# Side-chain chemistry at a minibinder interface with a GNAT acetyltransferase

Aromatic side chains and charged groups share this site on a GNAT family N-acetyltransferase from Ignisphaera. A binder had to cover the rings while accommodating charges that are costly to strip of water. All structures and binding effects described here were computed, not measured.

Target sequence: MGDAIGIVECNRACLDTVKEILKSSVGWYHSYFASTCIEEGICRVLIASESGVDIGTAVFYEALTKPFPTTVIYYVAVNSAFRGRGVGKALVASVESLFDDNSRVFLATTRESNTPSRRLFQGLGYNEVHIELLEGMVAEVIEKLTCSYEDDVVLFKGVKDIDTFAHFHENLIVAEKTWEKVCYEPWKRLRRP

Starting 63-residue binder: MREEIKKAFYKMFKPLEELLEKASKEEKYEVMKEIFRLMRAFRKLFGEDFMDFIDEYEEEDDE

The two are predicted to dock like this:
């Protein structure tokens, strides 16, 4: 194990760091959505650092789903110079450890072509399903919860069956509220400031 | 040809964005899905993010 990698939660205090890491890793568009989520107090942030250098981030939020609350892992990004060292896996594991004392669903999405991300989550015990294989209502719940219409793959942990999870009546309502706060309102501000 | 196709994506996008502003609460999600289908198709065809293209394209028009 490499030493000197520290992971801390800093939320708004590290907004500029998150913007820089995400802009260079996934683009300005994703940096905007993450930073807006953080500014609104919806998203929490972990920063990975090595020897005083910020090398990665995880951005996540919660939704009060049934039968257990959900943590959505919204963004995980590692500085390209530090990839291949398990930093992303450590960030996701650290997010999970914040909820060790309770039953919890974890959700993430990614593109089918994003092999590194898929391998990262699979190595942490996440199950994977292609969104196109989900029933329409299930896909709607997941897409709204994760603000992820561009992604192909759902990664999930903490439930055995994503279909059963999505069919809880309350979860469509929770997903709608999450979608409005995390996806629609930031989009509206981006296009109509 | 390539640039003409990109501009066609923009021309399809703008009416959907305007419709999103006017859509009922129930319709907003469906309109947003259509916008993201365009974004996904653009990325698949050009290997580029549609939002990057929109940002650059609209800045040129503002001058």
């Amino acid at each position: 194990m490499g030493d000197a990698i520290g992971i801390v939660e800093c939320n708004r205090a590290c907004l500029d760091t998150v913007k820089e890491i995400l802009k260079s890793s996934v683009g300005w568009y994703h940096s905007y959505f993450a930073s807006t989520c953080i500014e609104e107090g919806i998203c929490r942030v972990l920063i990975a650092s090595e020897s005083g250098v910020d090398i990665g981030t995880a951005v996540f939020y919660e939704a009060l789903t049934k039968p257990f609350p959900t943590t959505v892992i919204y963004y995980v990004a590692v500085n390209s110079a530090f990839r291949g060292r398990g930093v992303g896996k450590a960030l996701v594991a650290s997010v999970e450890s914040l909820f060790d004392d309770n039953s919890r669903v974890f959700l993430a999405t990614t593109r089918e072509s994003n092999t590194p991300s898929r391998r990262l989550f699979q190595g942490l015990g996440y199950n994977e399903v292609h969104i196109e294989l989900l029933e329409g209502m299930v896909a709607e719940v997941i897409e709204k919860l994760t603000c992820s219409y561009e992604d192909d793959v759902v990664l999930f942990k903490g439930v055995k069956d994503i279909d059963t999870f999505a069919h809880f009546h309350e979860n469509l309502i929770v997903a709608e509220k999450t979608w409005e706060k995390v996806c629609y309102e930031p989009w509206k501000r981006l296009r109509r400031p | 040809m390539r640039e003409e196709i990109k501009k066609a994506f923009y021309k399809m996008f703008k009416p959907l964005e305007e419709l999103l502003e006017k859509a009922s609460k129930e319709e907003k999600y469906e309109v947003m899905k259509e916008i993201f289908r365009l974004m996904r198709a653009f990325r698949k065809l050009f290997g580029e993010d549609f939002m990057d293209f929109i940002d650059e394209y609209e800045e040129e028009d503002d001058e």

All substitutions were in the binder. Each candidate was built on, and compared with, the best design so far, called the working design.

## The central helix and its flanks

The candidate combining Leu20Ile, Tyr29Ala, Ile35Ala and Phe36Tyr was predicted to bind far more weakly. The original residues had rested against target aromatics, including Tyr149, Trp179, Tyr184 and Trp187. The alanines may have removed useful nonpolar surface, but without a reliable pose no substitution could be singled out.

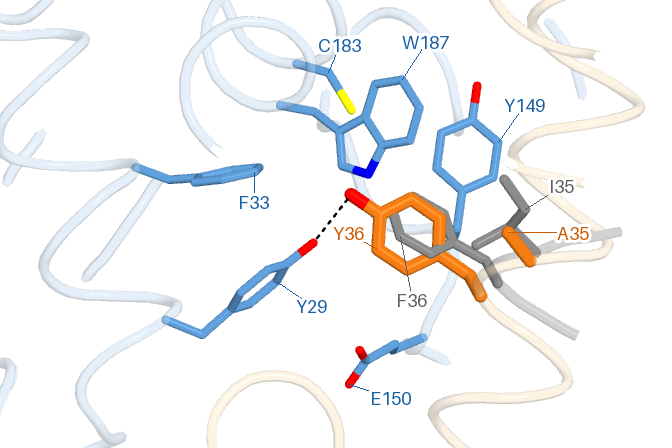
Phe36Tyr and Ile35Ala near target Tyr149, Cys183 and Trp187, with old side chains gray, new ones orange and target residues blue. Each close-up shows one of several predicted models, with close polar atoms joined by dashes; a bond that most other predictions lack is treated as absent in the text.

With Tyr29Met, Arg43Leu, Ile54Glu and Glu58Lys, predicted affinity decreased sharply. No dependable complex emerged. Binder Tyr29 had hydrogen-bonded to target Glu143, while binder Arg43 and Glu58 had formed salt bridges with target Glu150 and Arg191, respectively. None of their replacements could reproduce that chemistry.

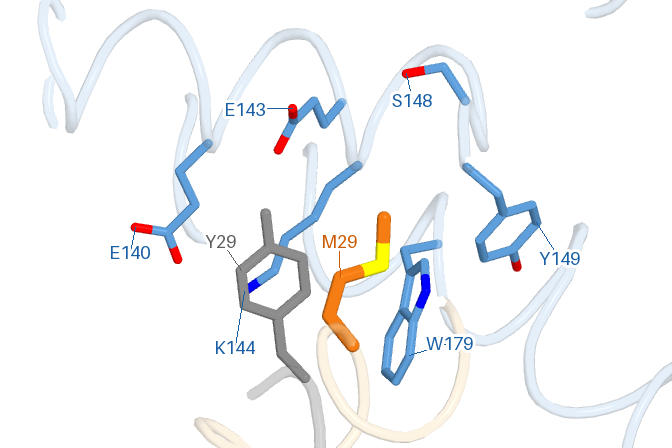
Tyr29Met near target Glu140, Glu143, Lys144 and Trp179.

Met32Trp was favored by the calculation and entered the working design. In the binder's second helix, methionine had touched target Tyr149, Trp179 and Trp187. The indole kept these neighbors and also reached target Cys183 and Tyr184. Fuller coverage of this aromatic patch apparently outweighed a lost hydrogen bond from binder Lys28 to target Tyr184.

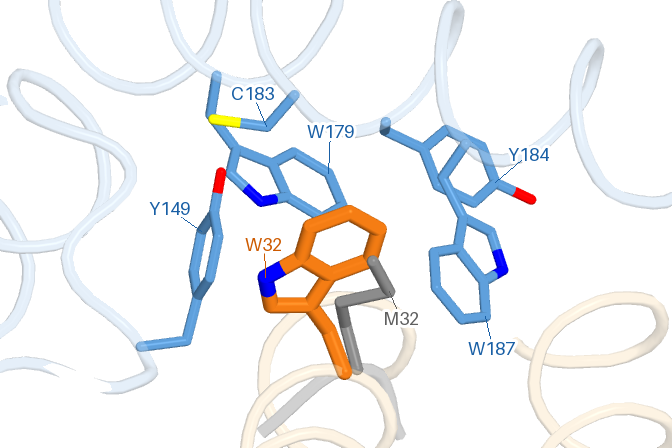
Met32Trp among target Tyr149, Trp179, Cys183, Tyr184 and Trp187.

Leu20Gln, Lys33Asn and Phe36Leu together were computed to be strongly unfavorable. Binder Leu20 had lain against target Tyr184, and binder Phe36 against target Tyr149 and Trp187, whereas binder Lys33 only grazed the target. Poorer nonpolar packing was a plausible cause, although the candidate could not be confidently placed.

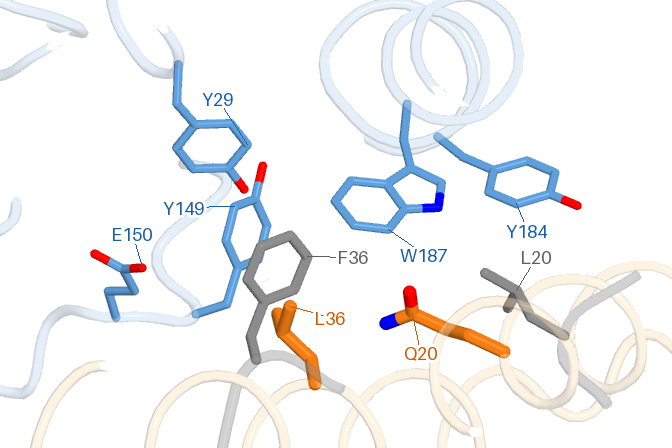
Phe36Leu and Leu20Gln, overlaid on the earlier pose, near target Tyr149, Tyr184 and Trp187.

Computed binding went down steeply with Lys14Asp, Lys25His, Trp32Leu and Asp52Leu, and the pose was uncertain. Leucine offered less surface to the aromatic patch than binder Trp32. The set also removed the side chains that had bonded to target Glu180 and Trp28, from binder Lys25 and Asp52, so the blame could not be apportioned.

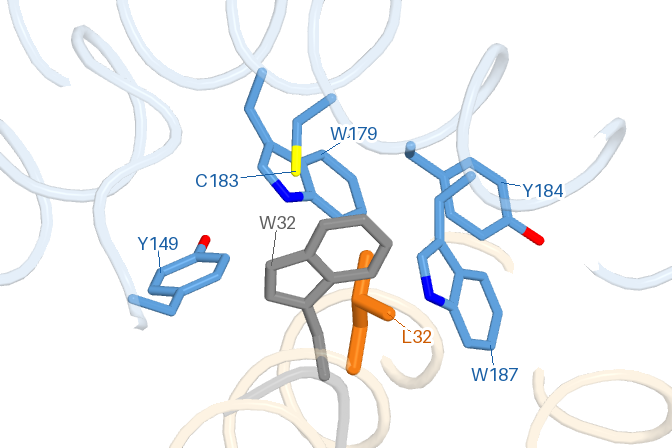
Trp32Leu among target Tyr149, Trp179, Tyr184 and Trp187.

## Around the target's acidic loop

Arg43Gln was predicted to bind more weakly. Late in the second helix, binder Arg43 had stacked against target Arg111 despite their shared charge. The shorter glutamine scarcely reached it, and binder Arg40 lost its hydrogen bond to the backbone of target Asp151. Removing the like charge seemingly did not repay the lost contact.

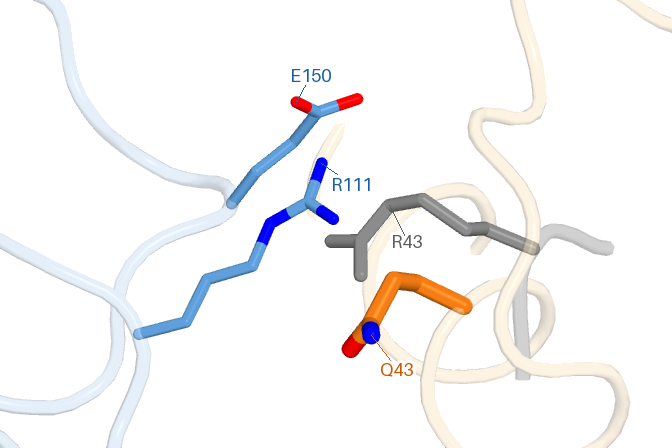
Arg43Gln beside target Arg111 and Glu150.

The calculation strongly disfavored Phe13Tyr, Leu20Lys and Arg40Leu, yielding no trustworthy pose. Binder Phe13 had contacted target Trp187 and Arg191, and binder Leu20 target Tyr184; both became more polar. Binder Arg40 had hydrogen-bonded to the target backbone from Tyr149 to Asp151, which a leucine side chain cannot do.

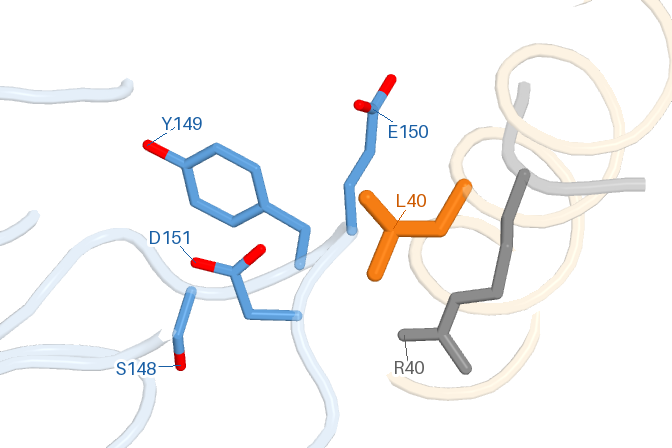
Arg40Leu, overlaid on the earlier pose, beside target Tyr149, Glu150 and Asp151.

Arg43Tyr left predicted affinity essentially unchanged and was not adopted. The ring preserved packing against target Arg111, though binder Tyr29 lost contact with target Trp179. Binder Arg40 again lost its bond to target Asp151, so that loss alone probably did not explain the glutamine result. Position 43 appeared to need reach and a flat face more than charge.

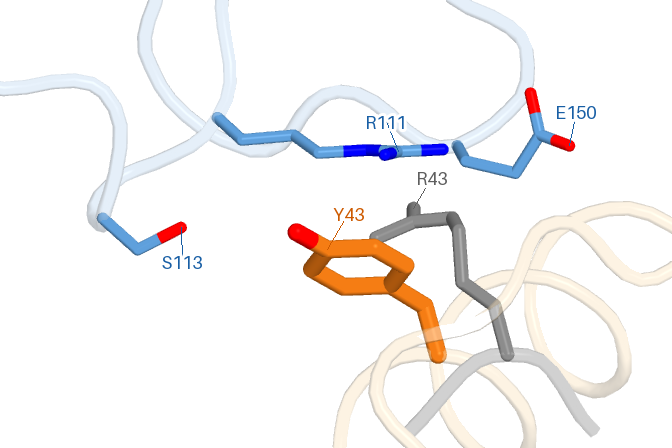
Arg43Tyr beside target Arg111 and Glu150.

## The rim of the aromatic patch

Predicted affinity increased with Tyr29Phe, Asp55Glu and Glu59Lys, and all were carried forward. Binder Phe29 gave up the hydrogen bond to target Glu143 but packed against it, Lys144 and Trp179. In the third helix, the longer binder Glu55 gained packing and a hydrogen bond with target Trp28, while binder Lys59 made no lasting contact. Binder Lys28 regained its bond to target Tyr184, and binder Glu21 lost a salt bridge to target Arg192. The hydroxyl at position 29 seemed dispensable, but credit belonged to the set.

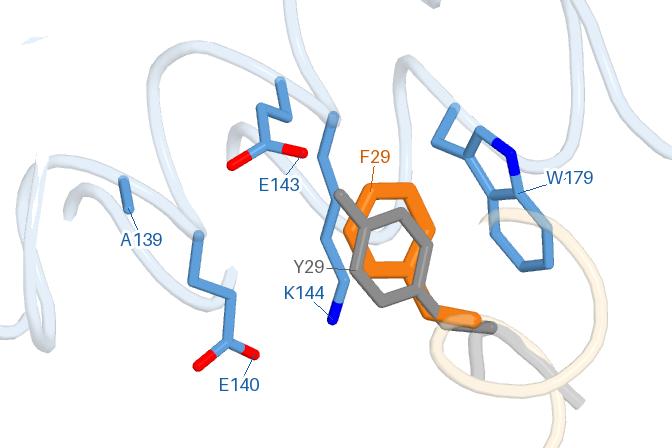
Tyr29Phe near target Glu140, Glu143, Lys144 and Trp179.

Asp49Glu alone sent computed binding sharply down. This binder loop aspartate had touched target Tyr29, close to the like-charged target Glu150. Glutamate made no persistent contact and the pose shifted, with binder Arg43 leaving target Arg111 and binder Met51 leaving target Trp187. The shorter side chain may have helped seat the loop, though the contacts did not fully explain so large an effect.

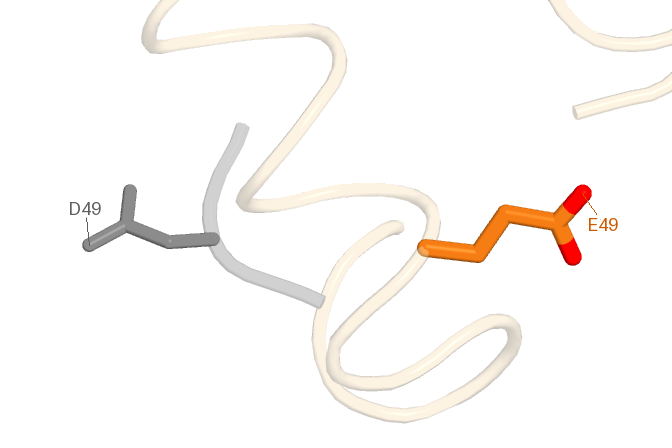
Asp49Glu, with the old binder overlaid on the new pose and no target residue near enough to draw.

Glu21Gln was computed to be roughly neutral and was set aside. The glutamate, in the first helix, had only brushed target Tyr184, and glutamine made no regular contact. The bond from binder Lys28 to target Tyr184 disappeared again, suggesting that it contributed little.

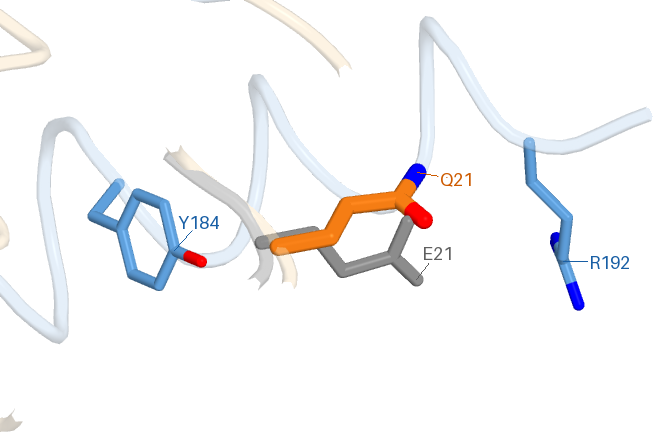
Glu21Gln near target Tyr184 and Arg192.

## Charged edges and neighboring packing

The candidate with Glu17Ile, Lys33Leu, Asp49Met and Glu55Leu was predicted to bind much more weakly. No credible pose was obtained. These nonpolar replacements could sustain neither the salt bridge from binder Glu17 to target Arg191 nor the hydrogen bond from binder Glu55 to target Trp28. They also removed the sensitive binder Asp49.

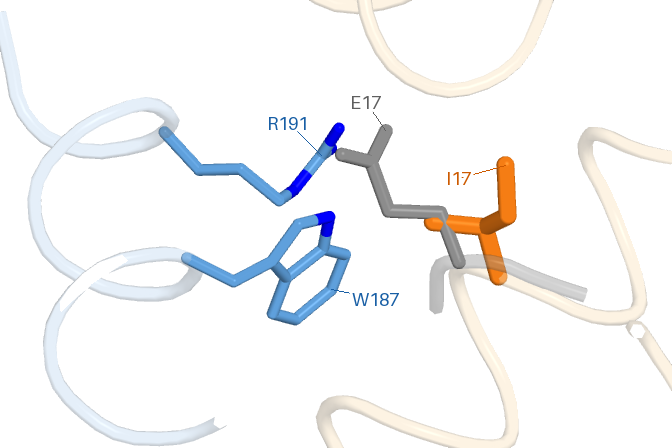
Glu17Ile near target Trp187 and Arg191.

With Leu19Glu, Lys33Arg, Glu34Ala and Asp62Gly, the binder was predicted to bind more tightly and became the working design. Binder Arg33 formed a salt bridge with target Glu143, which lysine had hardly touched; the other substituted positions stayed off the interface. Binder Arg37, Arg40 and Lys44 gained salt bridges to target Glu143, Glu132 and Asp152, respectively. Better pairing with this acidic surface probably offset losses that included binder Ile35 packing on target Trp187 and the hydrogen bond from binder Glu55. No individual contribution was isolated.

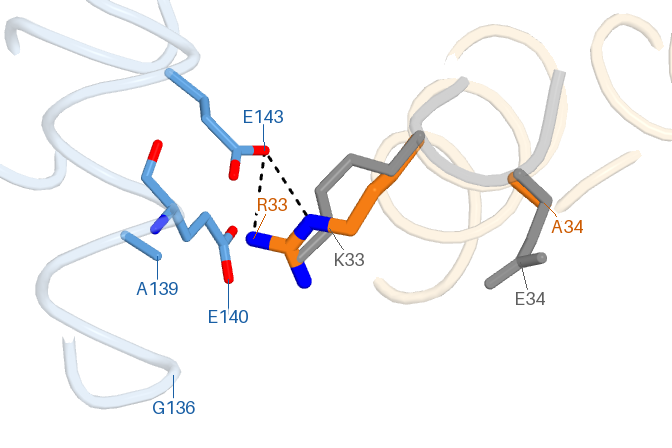
Lys33Arg and Glu34Ala near target Glu140 and Glu143.

Glu27Ala, Arg40Lys and Asp49Glu were disfavored by the calculation. Binder position 27 made no stable contact in either form. Lysine at position 40 kept the backbone bond to target Asp151 but lost that to Glu150 and the salt bridge to Glu132, consistent with its having fewer hydrogen-bond donors than arginine. Binder Glu49, again out of contact and already unfavorable alone, confounded the comparison.

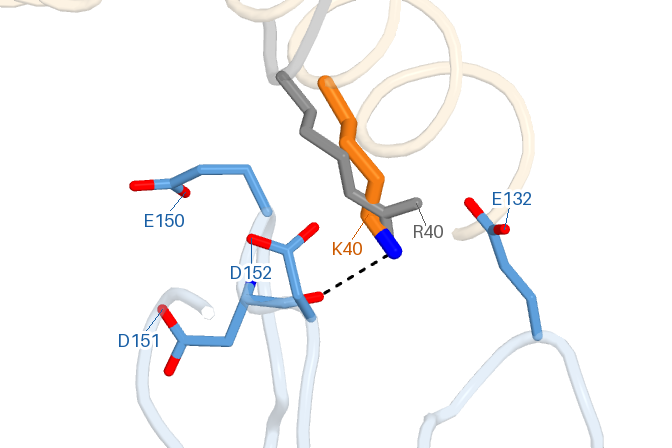
Arg40Lys among target Glu132, Glu150, Asp151 and Asp152.

A large decrease in predicted affinity followed Arg40Lys, Asp49Glu and Ile54Leu. Binder Lys40 paired with target Asp152 instead of Glu132, binder Glu49 remained disengaged, and binder Leu54 lost isoleucine's marginal contact with target Arg191. Binder Phe13 left target Trp187, as in the preceding candidate, and binder Met51 left target Trp28. The contacts did not clearly account for the steeper decline.

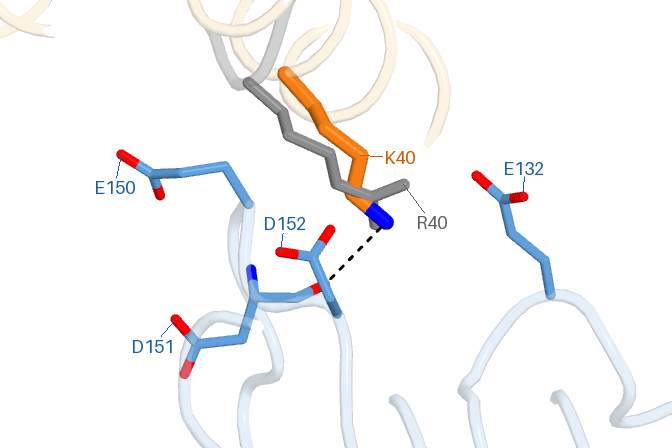
Arg40Lys near target Glu132, Glu150, Asp151 and Asp152.

Ile35Arg, Phe36Ile and Lys44Pro were computed to be unfavorable. Binder Arg35 gained a hydrogen bond to target Tyr29 and packed on target Trp187, but binder Ile36 retained only target Tyr149. Proline removed the salt bridge to target Asp152 and may have strained the helix. The pose shifted, separating binder Phe13 from target Trp187 and Arg191.

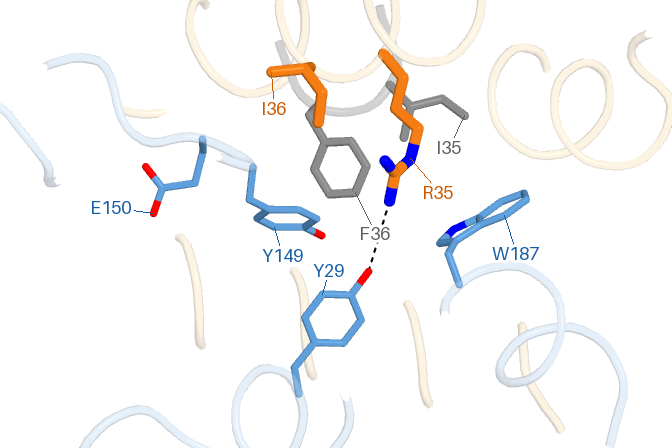
Phe36Ile and Ile35Arg near target Tyr29, Tyr149, Glu150 and Trp187.

## The resulting interface

The best design carried Leu19Glu, Tyr29Phe, Met32Trp, Lys33Arg, Glu34Ala, Asp55Glu, Glu59Lys and Asp62Gly. Its interface was modelled with confidence, and it was predicted to bind far more tightly than the starting binder.

Its sequence: MREEIKKAFYKMFKPLEEELEKASKEEKFEVWRAIFRLMRAFRKLFGEDFMDFIEEYEKEDGE

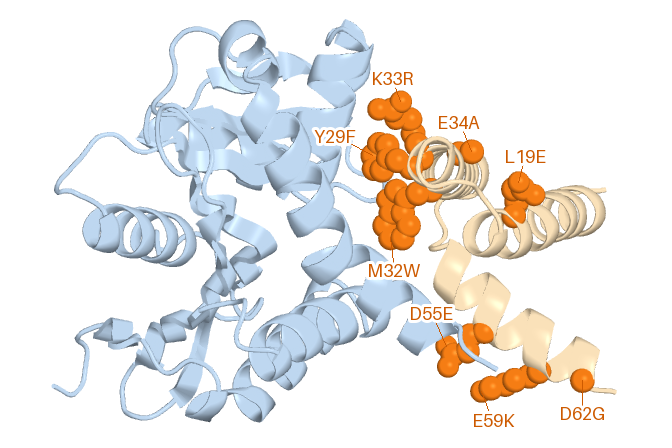
The whole final complex, with the target pale blue, the binder pale orange and side chains differing from the start as orange spheres.

The predictions favored an aromatic center bordered by complementary charges. The clearest gain came from tryptophan at binder position 32, spanning target Tyr149, Trp179, Cys183, Tyr184 and Trp187. Binder Phe13, Leu20, Phe29, Phe36 and Met51 supplied the surrounding nonpolar surface, although none was tested alone.

At the edges, the favored design placed arginine at binder positions 33, 37 and 40 and lysine at 44 against target Glu132, Glu143 and Asp152, with binder Glu17 and Glu58 facing target Arg191. Binder position 43 suited arginine or tyrosine against target Arg111.

The calculations argued most directly against glutamine at binder position 43 and glutamate in place of binder Asp49. Evidence from combined substitutions also cautioned against shrinking the central aromatics, making binder Leu20 polar, replacing binder Arg40, or turning the charged edges nonpolar.